# Side-chain replacements in a minibinder against MepS

The target was murein DD-endopeptidase MepS/murein LD-carboxypeptidase from Gammaproteobacteria.

Target sequence: MQWVVKHHHWQASQDEFENLVRNVDVKSRIMDQYADWKGVRYRLGGSTKKGIDCSGFVQRTFREQFGLELPRSTYEQQEMGKSVSRSNLRTGDLVLFRAGSTGRHVGIYIGNNQFVHASTSSGVIISSMNEPYWKKRYNEARRVLSRS

Starting binder sequence: DEEEEEEEETEERIEFLERILKKLKKIAERQKNNPSINRELYLVLKAALKFIRYKLFFLKEQGGDEEVIQKLEELYEEVKEMLKEIQEDIEAEE

Backbone model:
Amino acid sequence: MQWVVKHHHWQASQDEFENLVRNVDVKSRIMDQYADWKGVRYRLGGSTKKGIDCSGFVQRTFREQFGLELPRSTYEQQEMGKSVSRSNLRTGDLVLFRAGSTGRHVGIYIGNNQFVHASTSSGVIISSMNEPYWKKRYNEARRVLSRS
Amino acid sequence: DEEEEEEEETEERIEFLERILKKLKKIAERQKNNPSINRELYLVLKAALKFIRYKLFFLKEQGGDEEVIQKLEELYEEVKEMLKEIQEDIEAEE
């Protein structure tokens, strides 16, 4: 009994630890990308420091930081990975909003109701999902990073 | 049987911890000036202490391998030092 109970706590504690480590690692990589790109202006169809759009920033971030090639368009990105409820968001999930000229806007969740994105008005910034504009327009989330 | 498998699993988890601590050190060095990263690093390191403490308790109670126990004790002290440094960094941000 005591052996089985302590072995179970050991296993559960390792899972918690692994989750925390992964979240820190993922957030650290996204924050590196943000530091490199912050303030870069928005340009529909753009993919460079001269201008970048929301899905382009997501695509570059995942390619450069995680070695994961995502599709170019927001429409295609919203079909990737698995669906995640708002309450189960974790760092690295894609967050999608009903916004922008194409009807869809995408960013990368970094915890504490914040996300990194190329904003049409402000360029690459961190915004809050609790601000009325984004809260009203929130649509869904997709998890594209596997645990493996 | 079973005992040999358990020792191999424990050794694999120690190697995992060593790899993770190396990664956390690199993250801490690279992200030194980011308050939200420092606080998340603090939480991870506290979880590591809890994890190592439970394993040490288990091994000492069961008469586990002294070499394994010594290695975990060294990791425990390493994590404590990292926690102290992160805590100082968090306080310095104020």
């Amino acid at each position: 009994m005591q052996w089985v109970v302590k072995h179970h706590h050991w296993q559960a504690s390792q899972d918690e630890f692994e989750n925390l480590v992964r979240n820190v690692d993922v957030k650290s990589r996204i924050m590196d990308q943000y530091a490199d790109w912050k303030g870069v202006r928005y340009r529909l169809g753009g993919s460079t420091k001269k201008g970048i759009d929301c899905s382009g920033f997501v695509q570059r971030t995942f390619r450069e930081q995680f070695g994961l090639e995502l599709p170019r368009s927001t429409y295609e990105q919203q079909e990737m990975g698995k669906s995640v409820s708002r309450s189960n968001l974790r760092t690295g999930d894609l967050v999608l909003f009903r916004a922008g000229s194409t009807g869809r806007h995408v960013g990368i969740y970094i915890g504490n109701n914040q996300f990194v994105h190329a904003s049409t008005s402000s360029g690459v910034i961190i915004s809050s999902m609790n601000e009325p504009y984004w809260k009203k327009r929130y649509n869904e989330a997709r998890r594209v990073l596997s645990r493996s | 049987d079973e005992e040999e498998e358990e020792e191999e699993e424990t050794e694999e988890r120690i190697e995992f911890l060593e790899r993770i601590l190396k990664k956390l050190k690199k993250i801490a060095e690279r992200q030194k000036n980011n308050p939200s990263i420092n606080r998340e690093l603090y939480l991870v390191l506290k979880a590591a202490l809890k994890f190592i403490r439970y394993k040490l308790f288990f091994l000492k109670e069961q008469g586990g391998d002294e070499e394994v126990i010594q290695k975990l004790e060294e990791l425990y002290e390493e994590v404590k030092e990292m926690l102290k440094e992160i805590q100082e960094d968090i306080e310095a941000e104020e």

All structures and binding outcomes described here were predicted from models of the complex, and none was measured.

## Step 1: R30H

In the starting design, which served as the first reference, R30 on binder helix 1 formed a hydrogen bond to target S28 and a salt bridge with target D32. With histidine in its place, the modelled interaction stayed about the same, and the replacement was not kept.

H30 lay against D32 and hydrogen-bonded to it, while binder F58 lost contact with target K6. The new contact may have compensated, or the salt bridge may have contributed little.

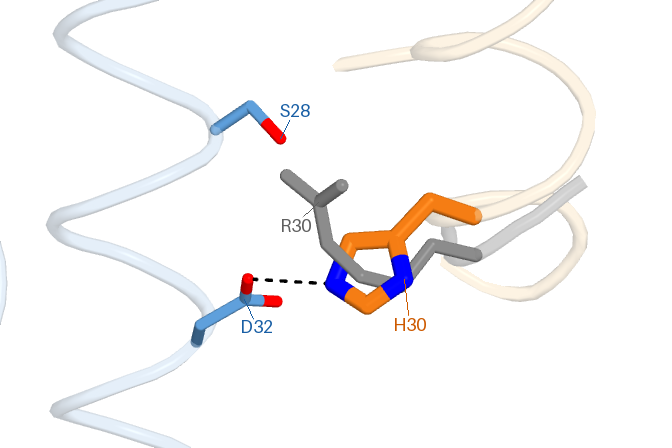
Binder R30H beside target S28 and D32, with the old side chain in gray, the new one in orange and target residues in blue. Only one of the repeated predictions is pictured each time, with dashes for its possible hydrogen bonds; the text goes by what most predictions agree on, which may be fewer bonds.

## Step 2: R13Y

R13, on binder helix 1, rested against target W10 and Q14 and hydrogen-bonded to Q11 and Q14. Tyrosine made the modelled interaction stronger, and this design became the reference.

Y13 kept the contacts with W10 and Q14 without either hydrogen bond. An aromatic ring probably covered this surface better than a flexible, charged chain, with less freedom to lose on binding.

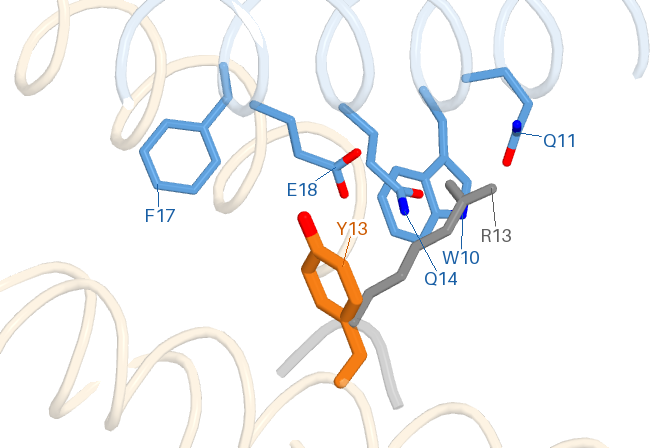
Binder R13Y with target W10, Q11, Q14, F17 and E18.

## Step 3: I37D

On binder helix 2, I37 nestled against target V24, K27 and S28. The modelled interaction became much weaker with aspartate there, so isoleucine stayed.

D37 only grazed target K27 and N112, and the binder shifted position. Binder Y13 lost contact with target Q14, L17 with target F17, and Q31 with the backbone of target S28. A short, charged side chain probably could not replace the nonpolar packing that anchored this end of the helix, even with a lysine nearby.

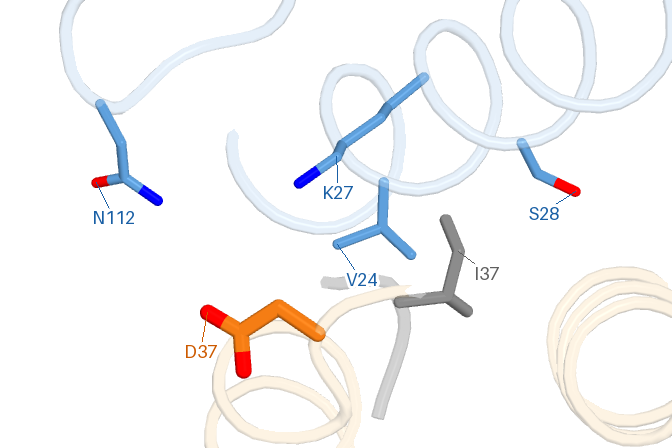
Binder I37D with target V24, K27, S28 and N112.

## Step 4: V44M

Binder V44, also on helix 2, sat among the hydrophobic target residues F17, L20, V21 and V24. Replacing it with methionine left the modelled interaction far weaker, and the change was dropped.

The binder could no longer be placed reliably on the target, so no new contacts could be read. Methionine is also hydrophobic but reaches farther than valine, which suggested that this patch had little spare room.

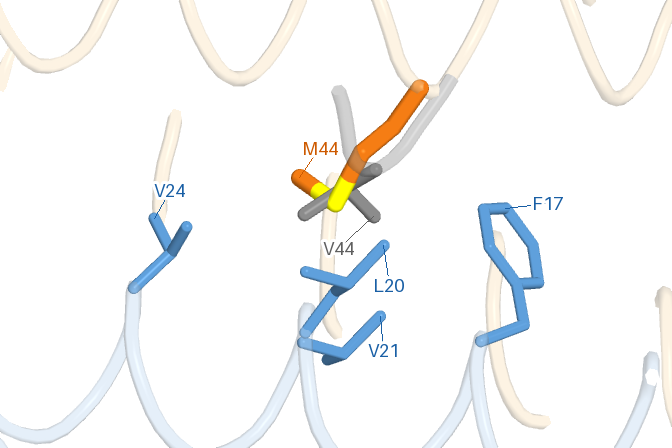
Binder V44M with target F17, L20, V21 and V24.

## Step 5: Q31L

Q31 of binder helix 1 made hydrogen bonds to target D32 and to the backbone of target S28. Leucine gave a weaker modelled interaction and was not carried forward.

L31 found no lasting contact. Binder R30 traded its salt bridge to target D32 for one to D25, touching S28 and approaching the like-charged target R29. Binder K23 lost its salt bridge to D25, and binder L17 its contact with target F17. Removing a hydrogen-bonding side chain seemed to have unsettled the surrounding polar network.

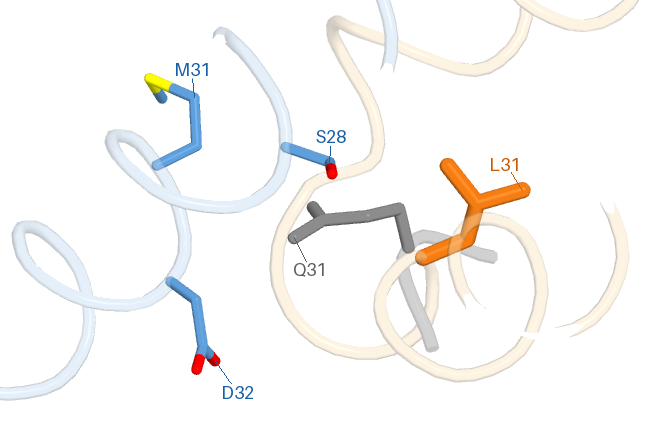
Binder Q31L with target S28, M31 and D32.

## Step 6: R30N

Binder R30, still bonded to target S28 and D32 in the reference, was replaced by asparagine. The modelled interaction was essentially unchanged, and arginine was retained.

The shorter N30 made no consistent contact with the target. Together with the histidine result, this suggested that position 30 added little, perhaps because an exposed salt bridge competes with water.

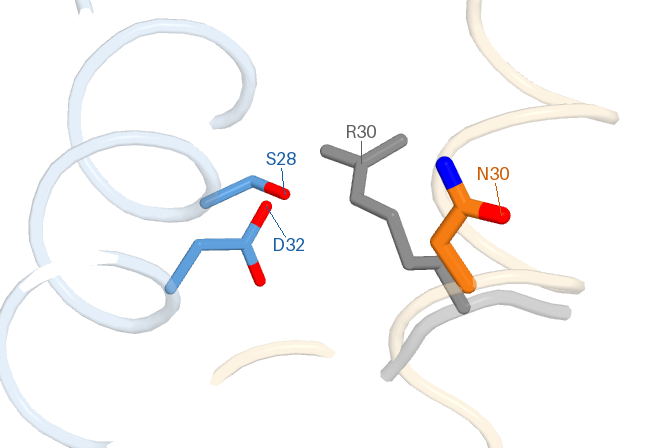
Binder R30N with target S28 and D32.

## Step 7: I20T

I20, on binder helix 1, leaned on target F17 and V21. With threonine, the modelled interaction grew stronger, and the reference now carried R13Y/I20T.

T20 touched the same residues, while on helix 2 binder L43 reached target L20 and binder A47 reached target E16. Threonine is branched like isoleucine but smaller, so it may have let the binder settle closer while preserving the local packing.

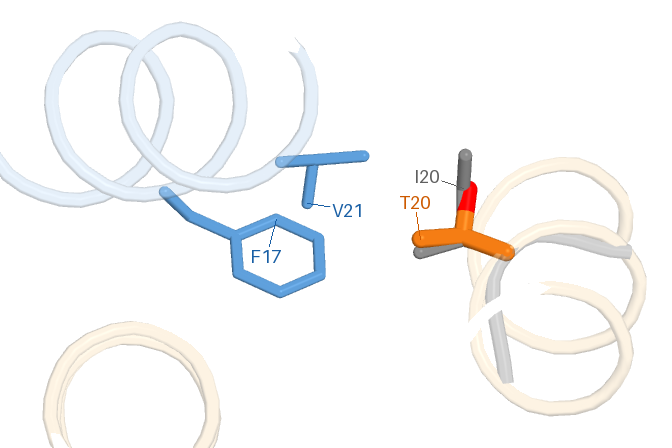
Binder I20T with target F17 and V21.

## Step 8: F57Y

The ring of F57, on binder helix 2, lay against target K6. Tyrosine made no appreciable difference to the modelled interaction and was not adopted.

Y57 held that contact and added a hydrogen bond to K6. Both groups could probably bond just as well to water, leaving little net gain.

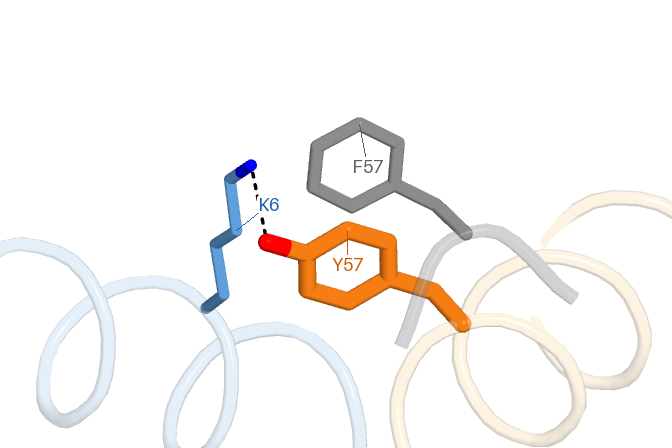
Binder F57Y with target K6.

## Step 9: E6Y

Near the start of binder helix 1, E6 only brushed target W10. After its replacement by tyrosine, the modelled interaction was about as strong as before, and the reference stood.

Y6 made fuller contact with W10, but binder L43 lost touch with target L20. Extra aromatic packing at this edge of the interface appeared to offer little overall.

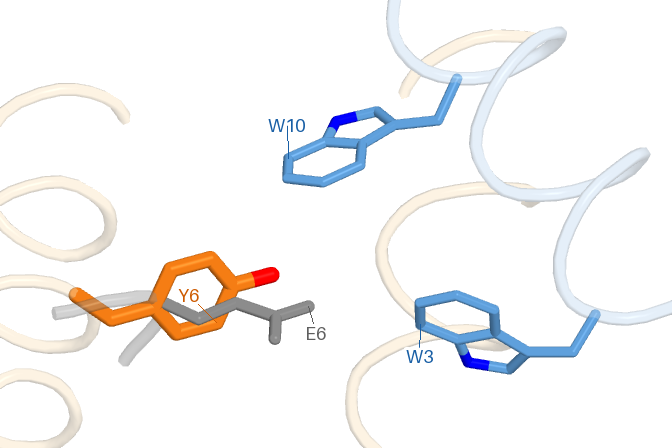
Binder E6Y with target W3 and W10.

## Step 10: E40D

E40, on binder helix 2, touched target V24 and formed a salt bridge with target K27. Shortening it to aspartate strengthened the modelled interaction, making R13Y/I20T/E40D the reference.

D40 preserved both contacts and added a hydrogen bond to target N23, although binder L43 no longer met target L20. The shorter side chain probably held its carboxylate where it could serve N23 and K27 together.

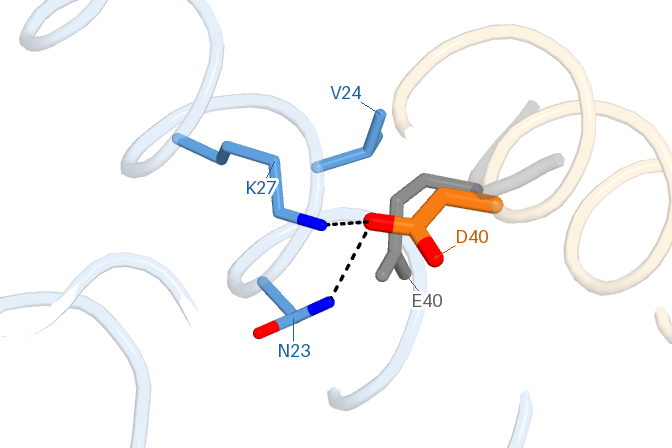
Binder E40D with target N23, V24 and K27.

## Step 11: M82L

M82, on binder helix 3, had no persistent contact with the target. The modelled interaction held level with leucine, which was not kept.

L82 likewise stayed clear of the target. Elsewhere, binder Q62 came to touch target W3, without evident benefit. A conservative replacement away from the interface presumably left the binding surface much as it was.

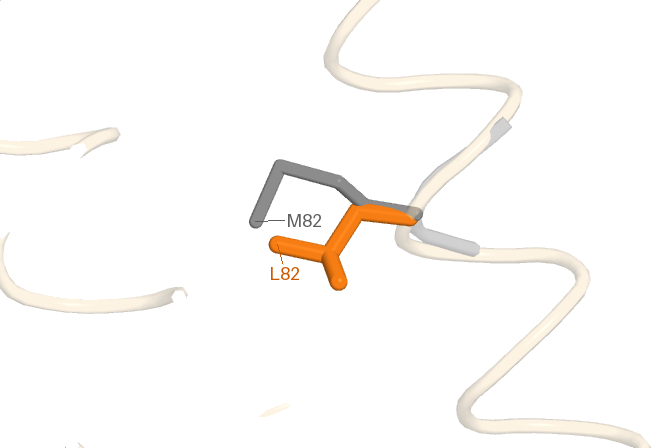
Binder M82L, with no target residue close enough to be drawn.

## Step 12: E5L

Binder E5, early in helix 1, had no regular partner on the target. Exchanging it for leucine left the modelled interaction much the same, so glutamate remained.

L5 did not engage the target either. The added hydrophobic group apparently had no surface within reach to cover.

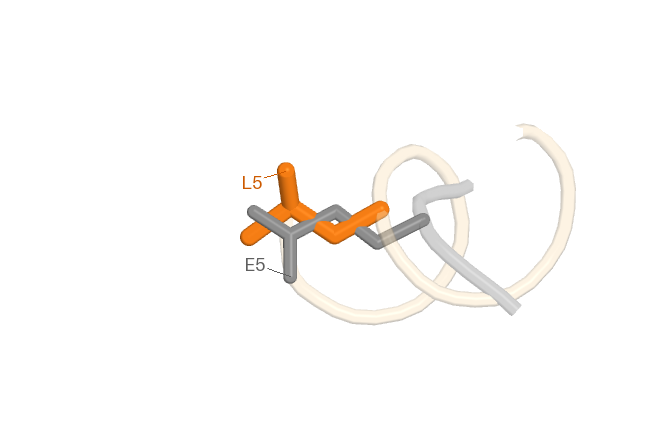
Binder E5L, with no target residue close enough to be drawn.

## Step 13: K50R

K50 of binder helix 2 made only glancing contact with target E16. With arginine, the modelled interaction showed no clear change, and the replacement was set aside.

R50 formed a salt bridge with E16, and binder I27 gained contact with target V24. As at position 30, the charge pair may have been too exposed to repay the loss of surrounding water.

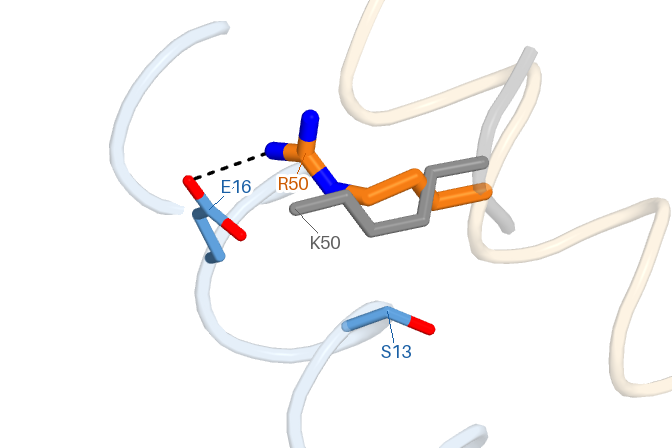
Binder K50R with target S13 and E16.

## Step 14: Q31N

In the current reference, binder Q31 hydrogen-bonded to target D32. Asparagine left the modelled interaction about where it had been, and glutamine stayed.

N31 bonded to target S28 instead, and binder I27 touched target V24. Set beside the leucine result, this suggested that position 31 needed a hydrogen-bonding group, with some freedom in its length and partner.

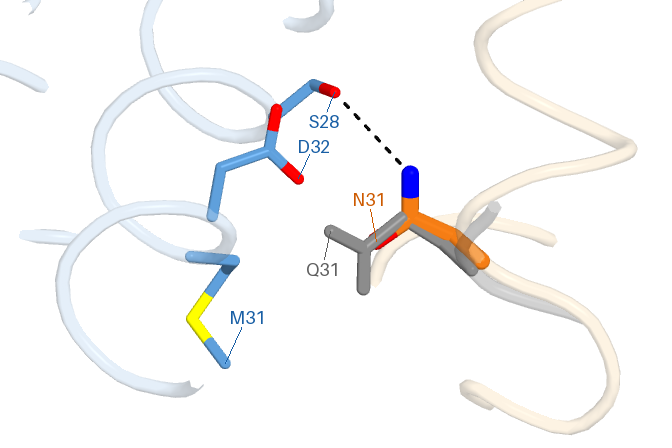
Binder Q31N with target S28, M31 and D32.

## Step 15: F57Y

Binder F57, which still rested on target K6, was replaced by tyrosine again, this time with E40D present. The modelled interaction neither strengthened nor weakened appreciably, and phenylalanine was retained.

Y57 once more touched K6 and hydrogen-bonded to it, while binder I27 picked up contact with target D25. The repeat supported the inference that the hydroxyl added little.

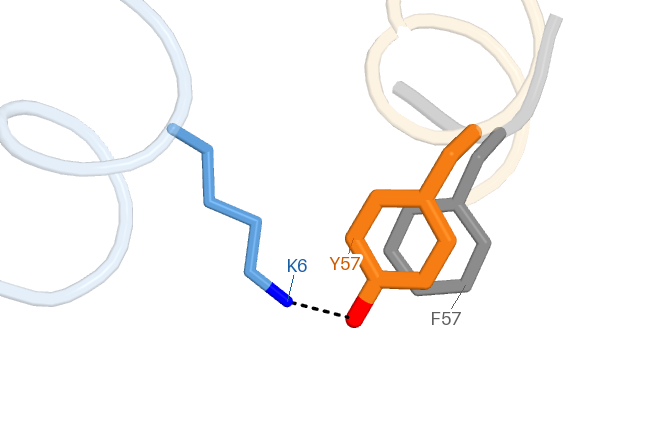
Binder F57Y with target K6.

## Step 16: A48E

The methyl group of A48, on binder helix 2, sat against target F17. Glutamate weakened the modelled interaction and was discarded.

E48 still touched F17, and binder I27 gained contacts with target V24 and D25, but binder D40 lost its hydrogen bond to target N23. A larger, charged group was probably costly to bury against the phenyl ring and may have nudged helix 2 out of place.

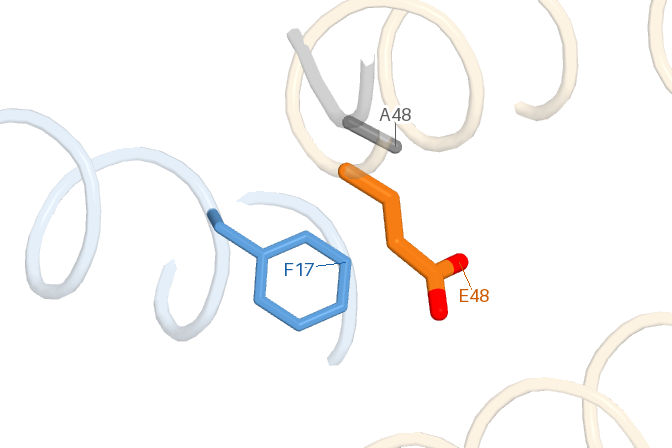
Binder A48E with target F17.

## The final design

The best design carried R13Y/I20T/E40D. Its modelled interaction was much stronger than that of the starting binder, and its interface was predicted with confidence. In this model, binder Y13 lay against target Q14 and hydrogen-bonded to target E18.

Final binder sequence: DEEEEEEEETEEYIEFLERTLKKLKKIAERQKNNPSINRDLYLVLKAALKFIRYKLFFLKEQGGDEEVIQKLEELYEEVKEMLKEIQEDIEAEE

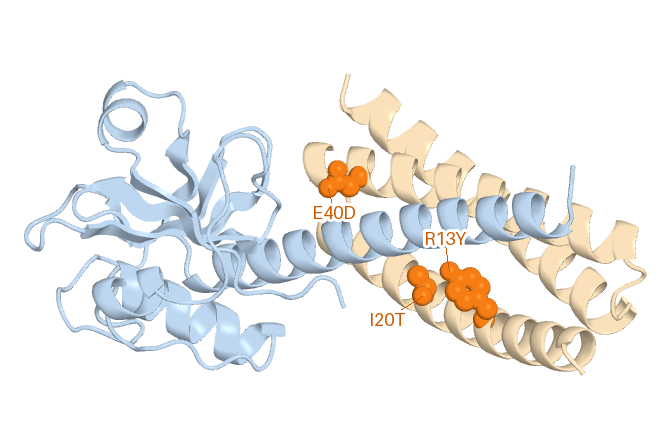
The final complex, with the target in pale blue, the binder in pale orange and the side chains that differ from the start as orange spheres.

## What the predictions favored for this target

The interface centered on the helical target patch of F17, L20, V21 and V24, covered by binder L17, T20, L41, V44, A47 and A48. The predictions favored compact, uncharged side chains here: valine over methionine at 44, alanine over glutamate at 48 and threonine over isoleucine at 20.

Toward one end, they favored nonpolar I37 against target V24, K27 and S28, a short acid at 40 for target N23 and K27, and an amide at 31 for target S28 or D32. Toward the other, they preferred tyrosine to arginine at 13, near target Q14. Binder F51, Y54, K55, F57 and F58 covered the target stretch from W3 to Q14, though of these only F57 was varied.

The replacements to avoid were extra length at 44, an acid at 37 or 48, and loss of hydrogen bonding at 31. Added contacts at positions 6, 50 and 57 brought no clear predicted gain, and the changes tried at 5, 30 and 82 mattered little.